# Shaping a minibinder for a methyltransferase domain protein

The target is a methyltransferase domain protein from Planctomycetota, possibly a single domain of a longer chain.

Target sequence: MQPRELLRLWDEAESIWSQRQDDDAFHGYVSADFEAIHHSLRKLRKRTHTFLEWGSGLGVVAIMASRLGFDAYGIEVEPELVALADELAERFAATPTFAVGSFIPDDFDEQLANGDEFHKTVVTDRDAYGELDMELRDFDLVYAYPWPEEHGVFRNIVRTCGAKHTLLLRYDAREGLTLSRPAKNRPEASR

The site combines a helical face rich in lysine and arginine with leucine-bearing strands and an adjoining loop. A 63-residue minibinder meets it with three helices and the loop between helices 2 and 3.

Starting binder: MSDQEELMREYLKIYQRYEQGISAVEAANQIEELLGVKFDFTEEEEKEFVEELLERARRFFRR

All structures and effects on binding here are computed rather than measured, each outcome reflecting a model's assessment of the predicted interface. Every mutant is compared with the baseline, the best design up to that point.

## Helices 2 and 3

The first edit, Leu34Ile, changes a helix 2 residue whose backbone hydrogen-bonds to the target's His39. The mutant shows a gain in predicted affinity and becomes the baseline. Isoleucine keeps the same bond, so the contacts do not explain the gain.

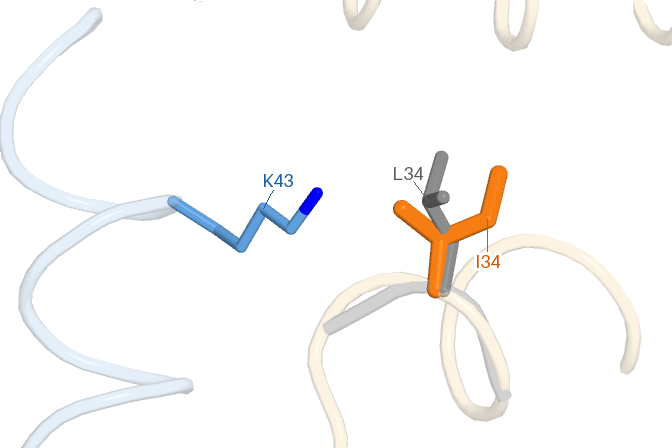
Leu34Ile beside the target's Lys43, with the old side chain in gray, the new one in orange and the target in blue. In every panel, a dashed line is a polar contact in that particular model; the discussion ignores those that don't recur across predictions.

Glu33Lys reverses the charge of the neighboring binder residue, which has no lasting contact with the target. Predicted binding moves in neither direction, and Glu33 stays. Lysine also finds no steady partner, which probably explains why either charge serves.

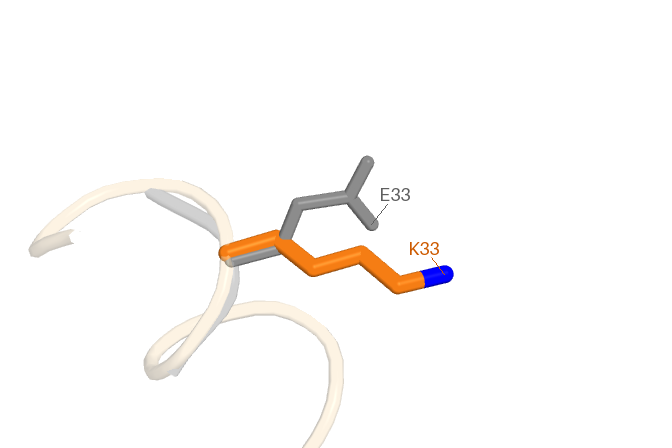
Glu33Lys, with no target residue near enough to be drawn.

In helix 3, Glu48Ile replaces a glutamate that forms a salt bridge with the target's Lys184. If this edit is introduced, binding is expected to stay about the same, so the baseline stands. Isoleucine only grazes the target's Arg181, suggesting that the lost bridge contributes little, as is common for ion pairs exposed to water.

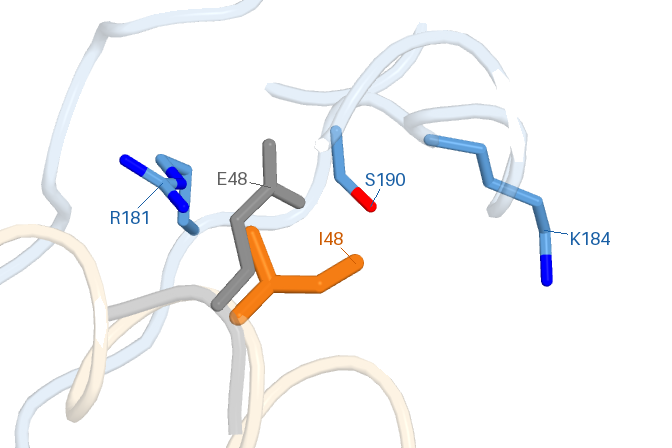
Glu48Ile with the target's Arg181, Lys184 and Ser190.

## The loop along the target's strand

Lys38Glu alters a loop residue that forms a salt bridge with the target's Glu175 and pairs, backbone to backbone, with its Leu177 and Leu179. From what the model says, the edit likely diminishes binding, and it is dropped. The backbone bonds persist, but glutamate now sits near Glu175, and the two acids may repel. Elsewhere, binder Glu45 gains a hydrogen bond to target Asn185, while binder Leu7 loses contact with target Lys46.

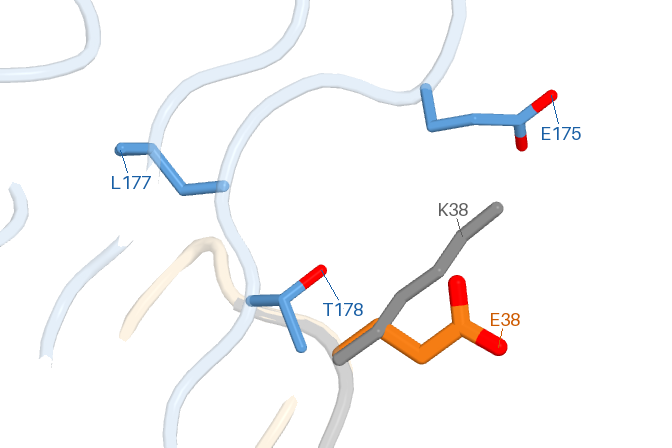
Lys38Glu with the target's Glu175, Leu177 and Thr178.

Lys38Gly removes the side chain that reaches Glu175 altogether. The prediction is a worse binder, so lysine stays. Glycine keeps the backbone pairing, but its flexibility probably raises the cost of holding the loop in a strand-like shape.

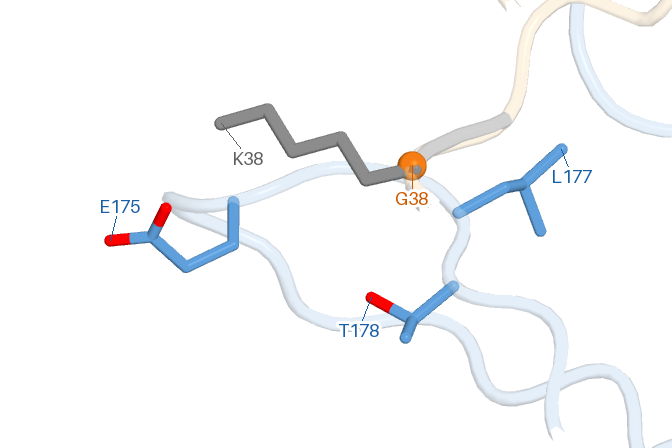
Lys38Gly with the target's Glu175, Leu177 and Thr178.

Lys38Tyr exchanges the same salt-bridging lysine for an aromatic residue. By the model's reckoning, this mutant binds about as well as the baseline, which is retained. The backbone pairing survives, binder Glu45 bonds to target Asn185, and binder Phe41 leaves target Leu179. The salt bridge therefore seems dispensable: position 38 may simply need a side chain that suits an extended backbone without repelling Glu175.

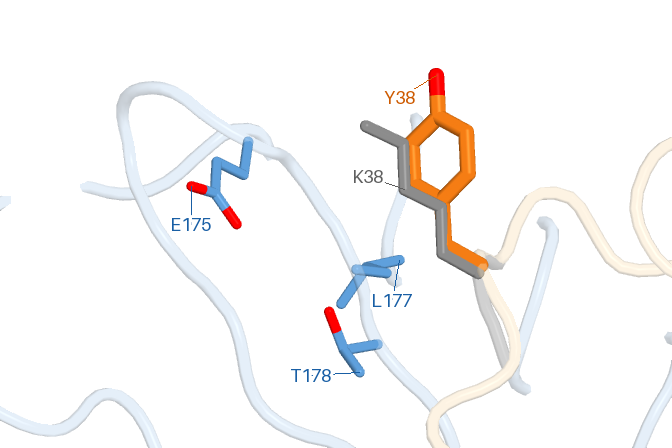
Lys38Tyr with the target's Glu175, Leu177 and Thr178.

Farther along the loop, Phe41Met replaces a ring that rests against the target's Leu179, Ser180 and Arg181. Predicted affinity rises, and the edit is carried forward. Methionine keeps only the Ser180 contact, but binder Glu52 gains a salt bridge to target Lys184, and binder Leu53 settles against target Arg47. A slimmer, flexible nonpolar side chain may let helix 3 seat more favorably.

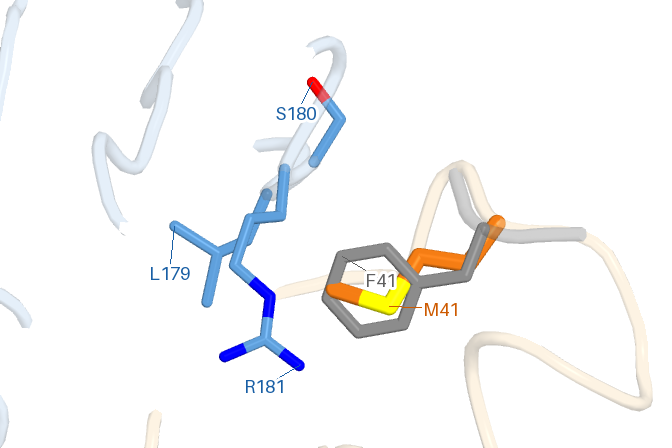
Phe41Met with the target's Leu179, Ser180 and Arg181.

Met41Thr puts a short, branched, polar residue in place of the methionine lying against target Ser180. Predicted binding moves sharply downward, and Met41 stays. The model cannot place this mutant reliably, so no new contacts can be read. Threonine may be too short or too polar for the position.

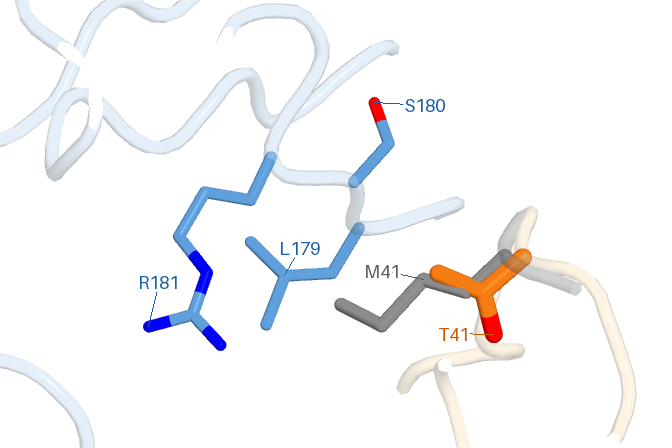
Met41Thr with the target's Leu179, Ser180 and Arg181.

## Helix 3 and the adjoining loop

Glu52Gln neutralizes a helix 3 residue that forms salt bridges with the target's Arg181 and Lys184. With this edit, binding is expected to weaken, so it is set aside. Glutamine only brushes target Arg47 and Arg181, which suggests that the charge matters. Binder Glu48 picks up Lys184, but binder Leu7, Gly36 and Arg56 lose contacts with target Lys46, Ser40 and Arg47, respectively.

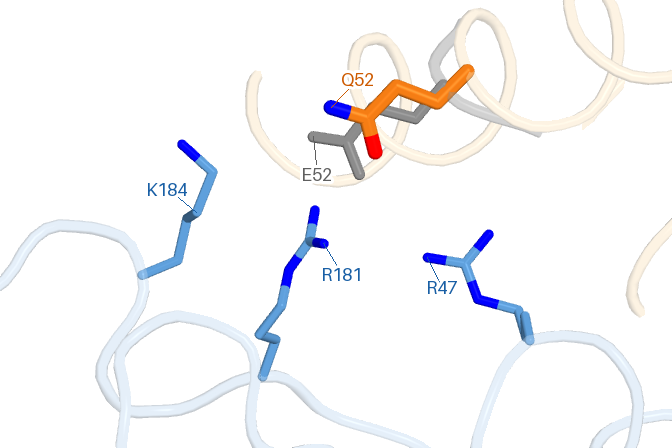
Glu52Gln with the target's Arg47, Arg181 and Lys184.

Phe49Leu shrinks a helix 3 side chain nestled against the target's Arg47, Leu167 and Leu179. The model indicates that binding likely diminishes, and Phe49 is kept. Leucine makes only glancing contact with target Arg47 and Arg181, and binder Leu7 slips off target Lys46. The smaller side chain probably cannot reach the hydrophobic patch formed by the target's leucines.

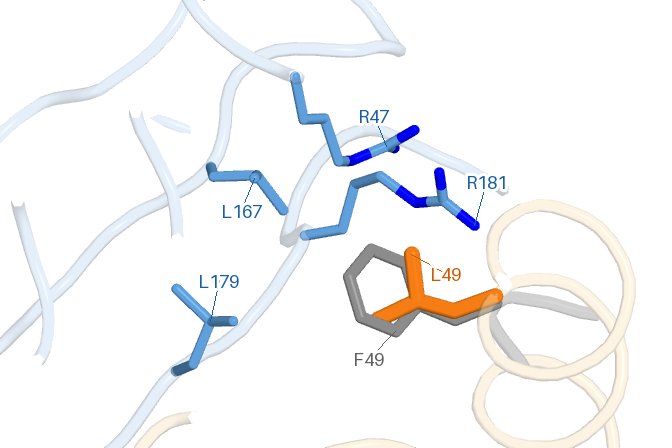
Phe49Leu with the target's Arg47, Leu167, Leu179 and Arg181.

Back in the loop, Met41Tyr swaps the methionine touching target Ser180 for a ring bearing a hydroxyl. The predicted result is a far worse binder, and the edit is discarded. Tyrosine touches target Leu179, Ser180 and Arg181, as phenylalanine does, while binder Glu52 loses its bridge to target Lys184. The rigid ring may shift helix 3, and its hydroxyl may be costly to bury. Touching more of the target does not guarantee a better fit.

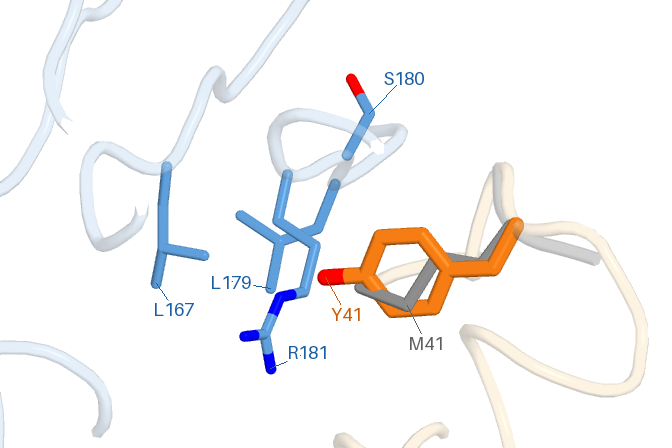
Met41Tyr with the target's Leu167, Leu179, Ser180 and Arg181.

Met41His places a smaller, polar ring at the same contact with Ser180. By the model's reckoning, this mutant is a much weaker binder than the baseline, so methionine remains. Histidine touches Ser180 and hydrogen-bonds to the backbone of target Arg181, yet binder Leu7 and Arg56 both lose their contacts with target Lys46. Taken together, the edits at position 41 suggest a preference for a nonpolar side chain, ideally a flexible one.

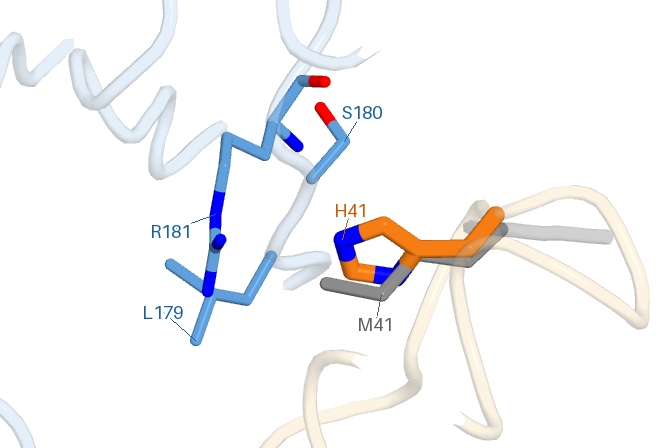
Met41His with the target's Leu179, Ser180 and Arg181.

## Around the target's basic helix

Arg56Asp reverses a charge in helix 3. The arginine hydrogen-bonds to the backbone of target Lys46 and lies against target Arg47, another positive residue. The mutant gains predicted affinity and becomes the baseline. Aspartate forms a salt bridge with Arg47, plausibly turning repulsion into attraction. Binder Glu48 also regains target Lys184, although binder Gly36 loses its bond to target Ser40 and binder Phe49 parts from Arg47.

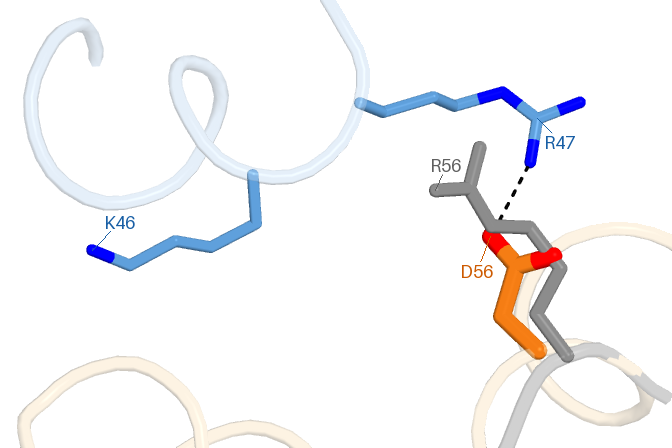
Arg56Asp with the target's Lys46 and Arg47.

Gly36Leu adds a side chain at the start of the loop, where glycine lightly contacts the target's His39, Ser40 and Leu177. Predicted binding falls steeply, and glycine is retained. No dependable bound arrangement emerges. Leucine may crowd the target, or the turn out of helix 2 may need backbone angles that glycine adopts most easily.

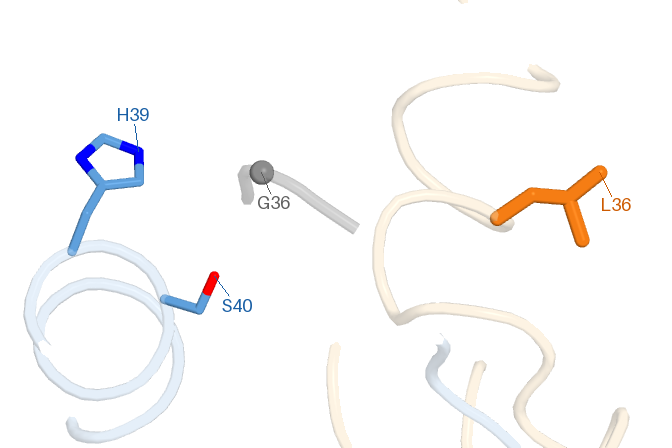
Gly36Leu laid onto the earlier design's pose, with the target's His39 and Ser40.

Phe49Tyr adds a hydroxyl to the ring that now rests on the target's Leu167, Leu179 and Arg181. If this edit is made, binding is expected to remain about the same, so Phe49 stays. Tyrosine preserves those contacts, and binder Met8 comes to touch target Lys46. Alongside the leucine mutant, this suggests that the ring is the useful feature.

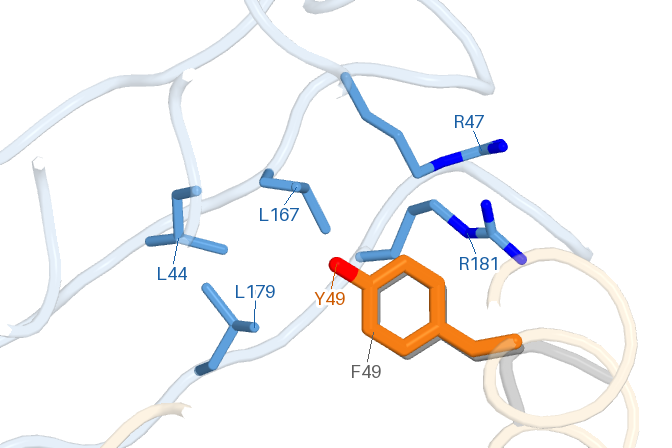
Phe49Tyr with the target's Leu44, Arg47, Leu167, Leu179 and Arg181.

In helix 1, Gln4Glu gives a negative charge to a residue lying against the target's Lys46. According to the model, this likely has no effect on binding, and the baseline is unchanged. Glutamate keeps the contact without forming a salt bridge, so a nearby opposite charge is apparently not enough.

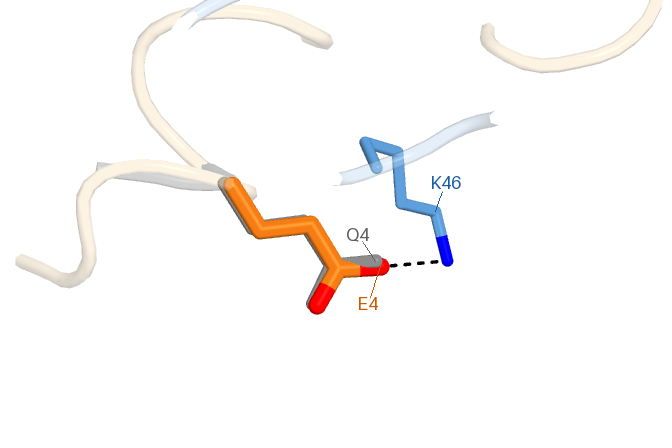
Gln4Glu with the target's Lys46.

## The interface as a whole

The best design carries Leu34Ile, Phe41Met and Arg56Asp. It is predicted to bind far better than the starting binder, and its interface is modelled with confidence.

Final binder: MSDQEELMREYLKIYQRYEQGISAVEAANQIEEILGVKFDMTEEEEKEFVEELLEDARRFFRR

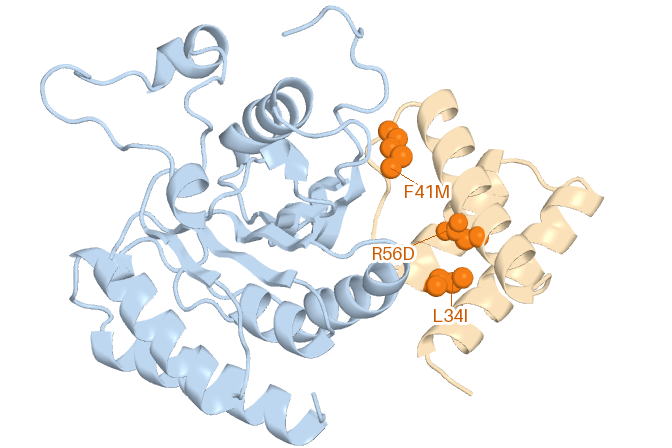
The final complex, with the target in pale blue, the binder in pale orange and the side chains that differ from the start as orange spheres.

The predictions favor a binder loop whose backbone, at positions 38 and 40, pairs with the target's strand at Leu177 and Leu179. Binder Val37 and Phe39 cover these leucines, and binder Asp40 bridges target Arg155 and Arg170, though no edit tests those three residues. The loop fares best with glycine at 36, lysine or tyrosine at 38 and methionine at 41, preceded by isoleucine at 34.

In helix 3, the predictions favor an aromatic ring at 49, over target Leu167 and Leu179, and acidic residues at 52 and 56 facing the target's arginines. Binder positions 4, 33 and 48 tolerate the changes in charge tried here. The choices to avoid, on these predictions, are bulk at 36, glutamate or glycine at 38, a polar group at 41, a smaller aliphatic side chain at 49, loss of charge at 52 and a positive charge at 56.